The target, the mRNA-degrading endonuclease RelE of an Actinomycetes RelBE toxin-antitoxin system: MSESRTSGPYRVVLSSAAVRSLHKVPPRIAEALVTFAFVALADNPQRRGKRLVAEFAGLWSARRGDYRIIYEIDDEVRVVGIVRVAHRSEAYRAP

The starting binder, an antibody Fv: VH: QVQLVQSGAEVKKPGSSVKVSCKVSGGTFRYEVINWVRQAPGQGLEWMGRIVLSSGTANYAQKFQGRVTITADESTSTAYMELSSLRSEDTAVYYCARGDERGSFGIWGQGTMVTVSS VL: DIQMTQSPSSLSASVGDRVTITCQASQDMSFSYNWYQHKPGKAPNLLISDVSTLQTGVPSRFSGSGSGTHFTFTISSLQPEDIATYYCQHTRLSPYTTFGQGTKLEIK

A model of the two together, with the target as the first chain:
Amino acid sequence: MSESRTSGPYRVVLSSAAVRSLHKVPPRIAEALVTFAFVALADNPQRRGKRLVAEFAGLWSARRGDYRIIYEIDDEVRVVGIVRVAHRSEAYRAP
Amino acid sequence: QVQLVQSGAEVKKPGSSVKVSCKVSGGTFRYEVINWVRQAPGQGLEWMGRIVLSSGTANYAQKFQGRVTITADESTSTAYMELSSLRSEDTAVYYCARGDERGSFGIWGQGTMVTVSS
Amino acid sequence: DIQMTQSPSSLSASVGDRVTITCQASQDMSFSYNWYQHKPGKAPNLLISDVSTLQTGVPSRFSGSGSGTHFTFTISSLQPEDIATYYCQHTRLSPYTTFGQGTKLEIK
Repeated sequence: MSESRTSGPYRVVLSSAAVRSLHKVPPRIAEALVTFAFVALADNPQRRGKRLVAEFAGLWSARRGDYRIIYEIDDEVRVVGIVRVAHRSEAYRAP
Repeated sequence: QVQLVQSGAEVKKPGSSVKVSCKVSGGTFRYEVINWVRQAPGQGLEWMGRIVLSSGTANYAQKFQGRVTITADESTSTAYMELSSLRSEDTAVYYCARGDERGSFGIWGQGTMVTVSS
Repeated sequence: DIQMTQSPSSLSASVGDRVTITCQASQDMSFSYNWYQHKPGKAPNLLISDVSTLQTGVPSRFSGSGSGTHFTFTISSLQPEDIATYYCQHTRLSPYTTFGQGTKLEIK
């Protein structure tokens, strides 16, 4: 195992929209989504989700049960930005 | 504290190129993300592109793809924006700005006036 | 691509008035939404980040709110030094951003 973590996990940042959307989710689920973001997405955001296409190009989606985490990745500075969380029925709704 | 200082005003002829510099001081250069934004007279702010100083990787707005080149020189802590094939509508004030991890531009250079005239 | 539509394009108000500027995003997919003040001869100045976070040193008469695709910037009591053009901005960590077209604010 490599002892160095200098190119290790991504830093995870929540948008204000992500924070607000987490407040709309049941507390136990919100805790699980946050843990997933700060552990699993931080470790390997490309493996844990899939690229979105079309008008959502540049964004990623990861699945946790009936919920989706919408995020983006800046590989150059190793940051994962959580854009929002949503129930799967609402994750991609156009305005 | 981080400061961005830009090169001085330029007067250019149509068809030529301009290269504006943006010197970064007071920060850790390789963690900075420098953005370029312009404002033509009577127009709004227009994002042109960015560079991540640690890698030298640049990204451009579609409108400027092919005409703009953004580079950096770590040894001098300086970012550069070069705009080619200048036209009169490229007359503008050009700003560099530091983007934070959330994409907010909290620190700006003083601006560089570029005038394109015959 | 996310477009930012800002309104009104210009506004004239008296000292002490409450001023409201709105910005609408074409999609609810941006990471951050910010507000800038831009005075002639000066660099743009970030006033509000992440919808509502007031930047250090910015007077408390400035505020932001909104969610989804609709965002509002307010000056609670207009001062003479607030004459400027105001811009909203959306950002993505992937590398592009767009400004609204601006609102020129003048004093009657």

The site lies along several target strands and nearby loops. The heavy chain meets target R11, V13, L14, D74, E76 and V77. The light chain covers a largely nonpolar surface around target V13, F56, L59 and I82, and makes polar contacts with target E72 and R84. Residues are numbered sequentially along each chain, not by an antibody scheme. Every structure and binding effect described here is a computed prediction, not a measurement. Each step is built on, and compared with, the best design so far.

We begin with light P95M in CDR-L3. With it installed, the binder is predicted to be about equivalent to the start. Neither proline nor methionine keeps steady contact with the target, although heavy Y31 now leans against target V77. The replacement is set aside.

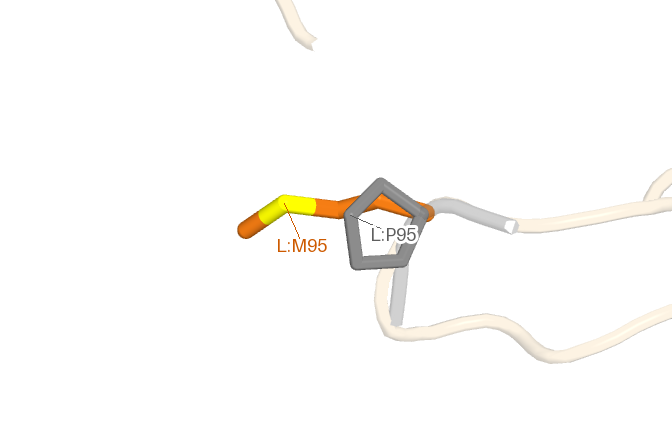
Light P95M, with no target residue near enough to draw; in the close-ups the old side chain is gray, the new one orange and the target blue. The close-ups each come from a single predicted structure, whose polar contacts are dashed; the description keeps to bonds found in a majority of the models.

The binder bearing heavy V52D, in CDR-H2, is predicted to stick far worse. Valine rests against target E76 and V77, whereas the variant cannot be placed reliably on the target. Aspartate probably gives up a nonpolar contact while bringing negative charge to an already acidic patch. Valine stays.

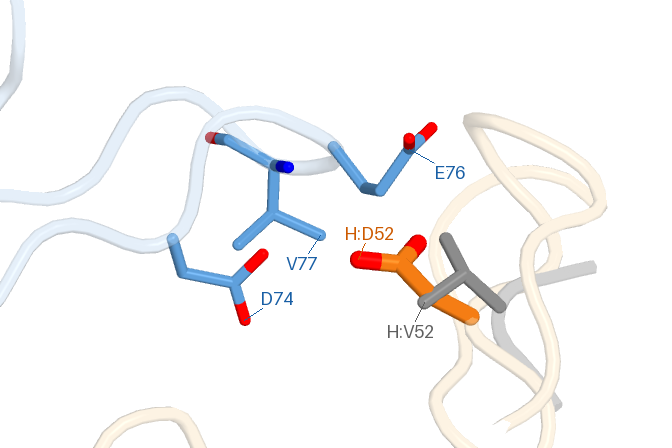
Heavy V52D, overlaid on the earlier pose, with target D74, E76 and V77.

In silico, heavy S55T in the same loop should leave affinity about where it is. Both serine and threonine hydrogen-bond to target E76, so the hydroxyl is preserved and the extra methyl seems to add little. We keep serine.

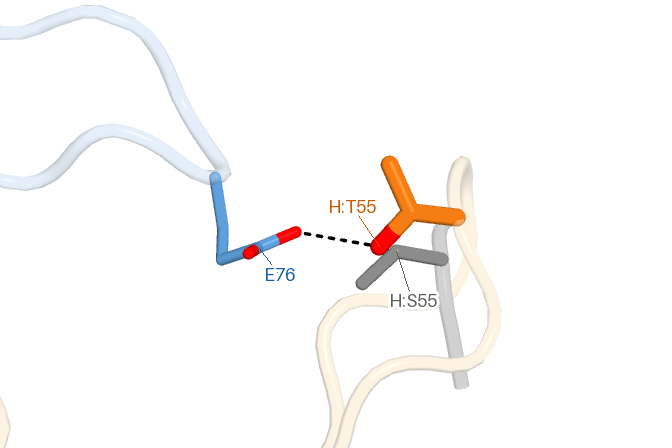
Heavy S55T beside target E76.

Once the neighboring replacement heavy S54D is in the sequence, predicted affinity is higher. Serine only grazes target E76, and aspartate instead grazes target R5. A carboxylate near arginine suggests electrostatic attraction, though so faint a contact is thin evidence. This becomes the best design so far.

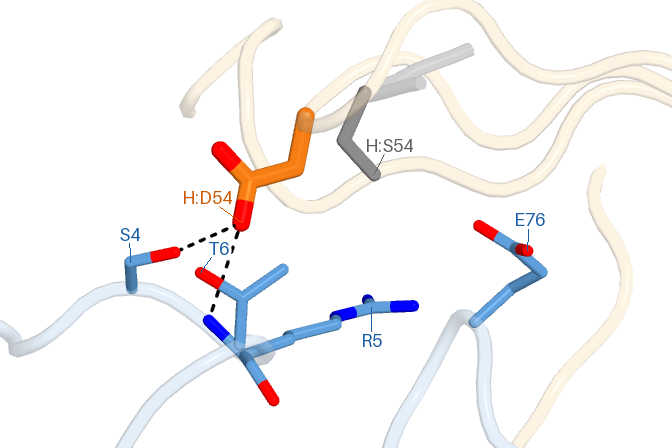
Heavy S54D with target S4, R5, T6 and E76.

With light D28T installed in CDR-L1, the model gives a superior binder. Aspartate lies against target P95; threonine keeps that contact and hydrogen-bonds to target R84. Light M29 also gains contact with target I70 and R84, and light R92 with target L59. The small, neutral side chain may let these loops settle more closely. We carry it forward with heavy S54D.

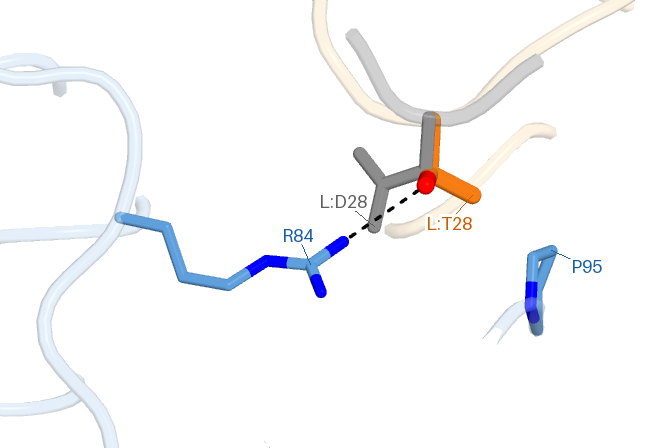
Light D28T with target R84 and P95.

The binder bearing heavy S55A is expected to stick worse than the best design so far. Here serine just brushes target S4 and E76, and alanine has no lasting contact. Since threonine was tolerated, the hydroxyl is probably what counts, even when its contact looks tenuous. Serine remains.

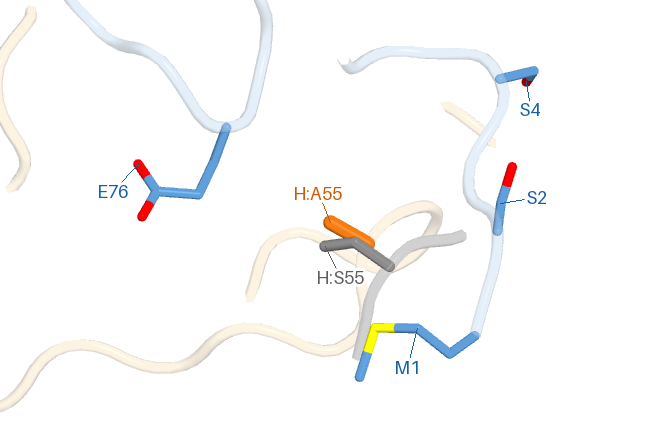
Heavy S55A with target M1, S2, S4 and E76.

In silico, light M29I in CDR-L1 should lower affinity. Methionine reaches target F56, L59, I70 and R84, while the shorter, branched isoleucine retains only F56 and L59. Both side chains are nonpolar, so fit may be involved, but lost contacts alone do not establish the cause. We keep methionine.

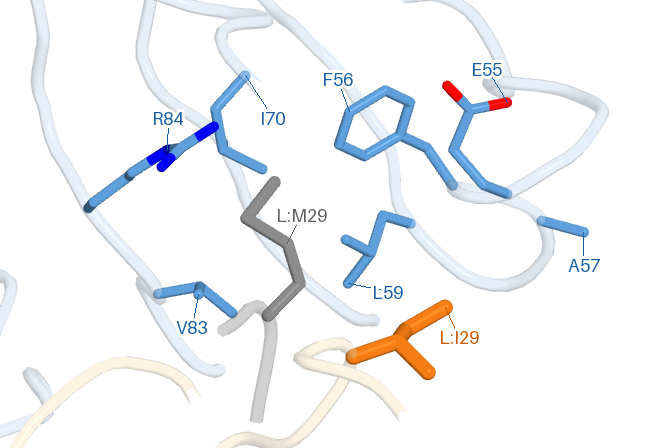
Light M29I with target F56, L59, I70, R84 and their neighbors.

Once heavy R102V is in CDR-H3, computed affinity is much lower. Arginine hydrogen-bonds to the backbone of target L14, whereas valine merely skims target V13. The light chain loosens too: its T28, F31 and R92 lose contact with target P95, I82 and L59, respectively. The long hydrogen-bond donor may therefore steady the whole pose, and it stays.

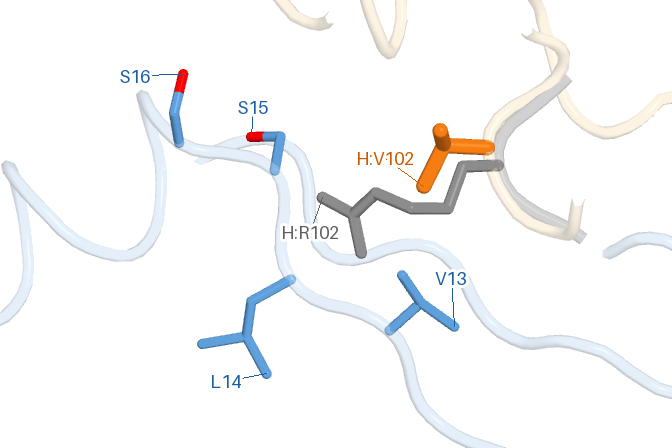
Heavy R102V with target V13, L14, S15 and S16.

Now light P95M is tried on the design carrying heavy S54D and light D28T, and with it installed the binder is predicted to be superior. Proline again has no steady contact, but this time methionine lies against target I73 and D74. Light S94 gains a hydrogen bond to target D74, while light R92 loses touch with target L59.

Methionine offers reach and frees the backbone from proline's ring, which may help the loop meet the strand. Because the same replacement was neutral at first, its benefit seems to depend on the intervening changes, though we cannot say which. It joins the best design so far.

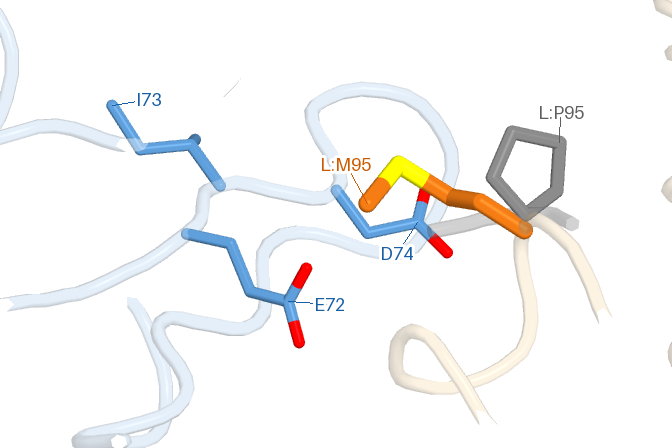
Light P95M with target E72, I73 and D74.

The binder bearing light L93H, also in CDR-L3, is modelled as sticking far worse. Leucine nestles against target E72, V79 and G81; with histidine, no trustworthy binding arrangement emerges. A rigid, polar ring plausibly fits poorly where a compact aliphatic side chain sat. The replacement is dropped.

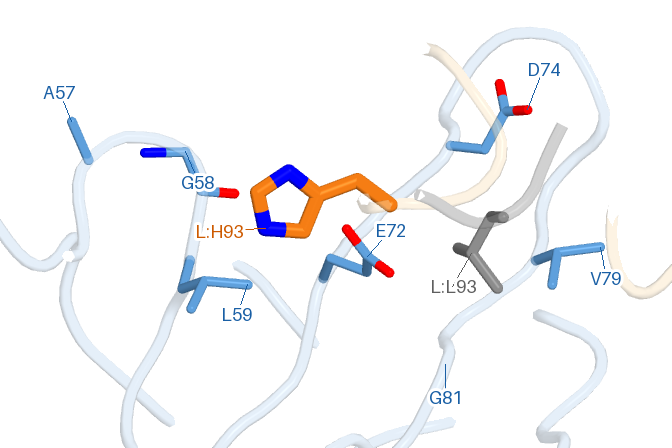
Light L93H, overlaid on the earlier pose, with target E72, V79, G81 and surrounding residues.

In silico, light L93Y should sharply lower affinity. Leucine's contacts with target E72, V79 and G81 again give way to an uncertain pose. Taken together, histidine and tyrosine suggest that this spot has little room for a ring with polar groups. Leucine stays.

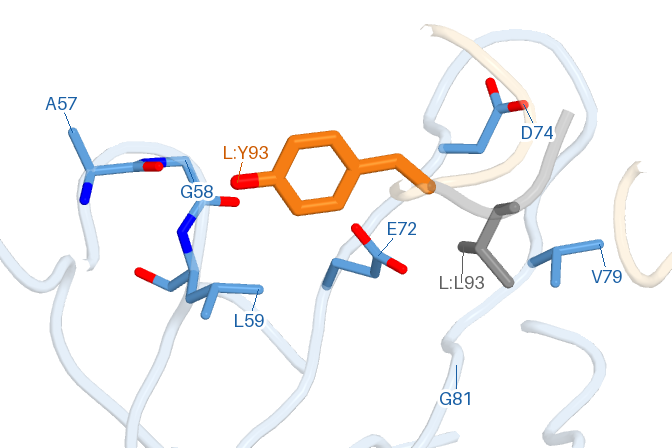
Light L93Y, overlaid on the earlier pose, with target E72, V79, G81 and surrounding residues.

Once light M29V is in the sequence, affinity is expected to be about unchanged. Methionine now touches target F56, L59, I70, V83 and R84, and valine keeps only L59. The contacts do not explain why valine is tolerated when isoleucine, on an earlier background, was not. We retain methionine, without concluding that its reach is essential.

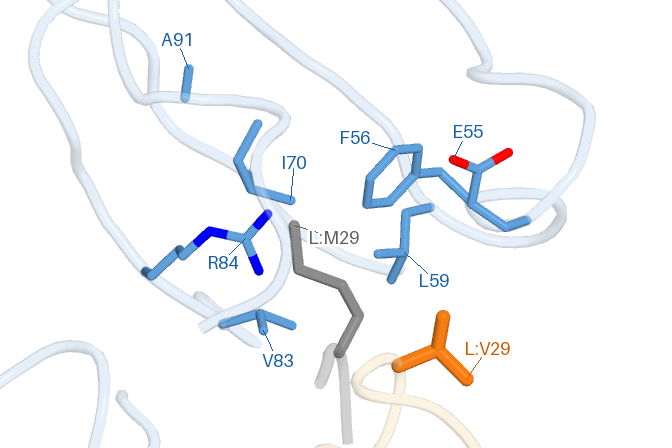
Light M29V with target F56, L59, I70, V83, R84 and their neighbors.

With heavy R30N installed in CDR-H1, the prediction is a much inferior binder. Arginine has only glancing contact with target S2, S4 and R5, yet the asparagine variant has no dependable placement. Such light contacts do not account for so large an effect. Arginine is kept.

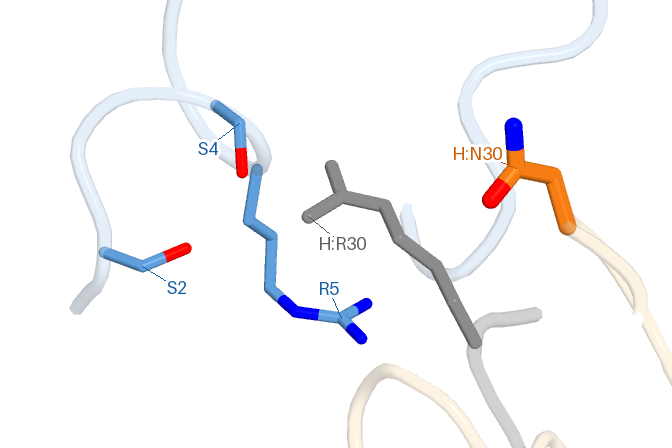
Heavy R30N, overlaid on the earlier pose, with target S2, S4 and R5.

The binder bearing heavy R50K, in CDR-H2, is computed to stick far worse. Arginine forms a salt bridge with target D74, and with lysine the pose becomes doubtful. Positive charge alone appears insufficient; the reach and hydrogen-bonding geometry of the guanidinium group probably matter. We leave arginine in place.

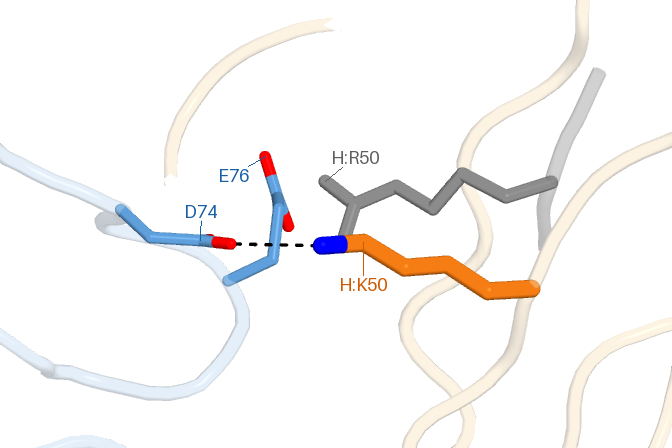
Heavy R50K with target D74 and E76.

In silico, light F31N in CDR-L1 should greatly lower affinity. Phenylalanine spans target V13, L14, S15, G81 and I82, while the asparagine variant finds no convincing position on the target. A small polar amide presumably cannot replace the ring's broad nonpolar cover. Phenylalanine stays.

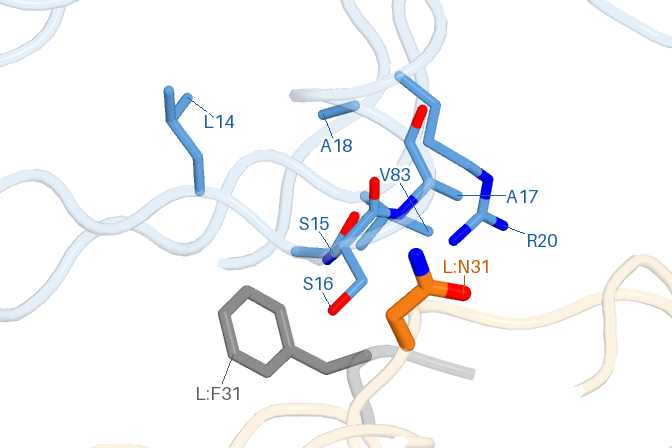
Light F31N, overlaid on the earlier pose, with target L14, S15, S16 and nearby residues.

The best design overall carries heavy S54D and light D28T/P95M: VH: QVQLVQSGAEVKKPGSSVKVSCKVSGGTFRYEVINWVRQAPGQGLEWMGRIVLDSGTANYAQKFQGRVTITADESTSTAYMELSSLRSEDTAVYYCARGDERGSFGIWGQGTMVTVSS VL: DIQMTQSPSSLSASVGDRVTITCQASQTMSFSYNWYQHKPGKAPNLLISDVSTLQTGVPSRFSGSGSGTHFTFTISSLQPEDIATYYCQHTRLSMYTTFGQGTKLEIK

It is predicted to bind far better than the start, with moderate confidence in the modelled interface. In this complex heavy D54 forms a salt bridge with target R5, supporting the electrostatic reading. Light T28 rests against target A94 and P95 without its hydrogen bond to R84, so that bond may not be the source of its benefit.

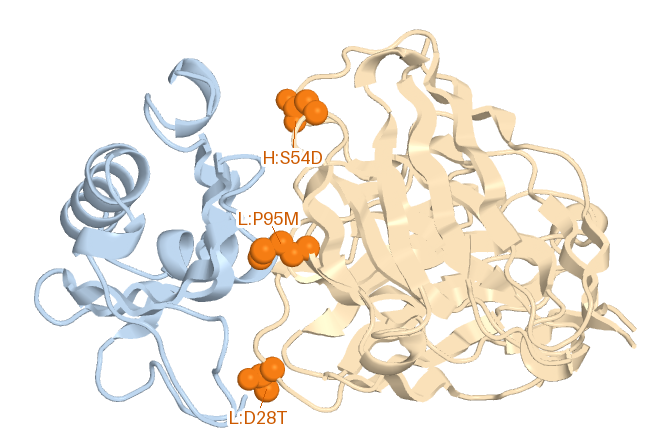
The final complex, with the target pale blue, the binder pale orange and the side chains that differ from the start as orange spheres.

What, then, does this target want? The predictions favor nonpolar side chains at the core of the site: phenylalanine at light 31 over target V13 and I82, leucine at light 93 against target V79 and G81, and valine at heavy 52 beside target V77. Around these they favor arginine at heavy 50 for target D74 and at heavy 102 for the backbone of target L14, aspartate at heavy 54 for target R5, and a hydroxyl at heavy 55 near target E76. Threonine suits light 28, and methionine suits light 95 once heavy D54 and light T28 are present. Light 29 accepts methionine or valine, though isoleucine fared worse. Heavy E101 and light R92 form salt bridges with target R11 and E72, but were never varied.

The predictions argue against an acid at heavy 52, histidine or tyrosine at light 93, a small polar residue at light 31, and removing the hydroxyl at heavy 55. They also favor preserving the arginines at heavy 30, 50 and 102, even where the contact looks slight or the substitute, like lysine at heavy 50, looks conservative.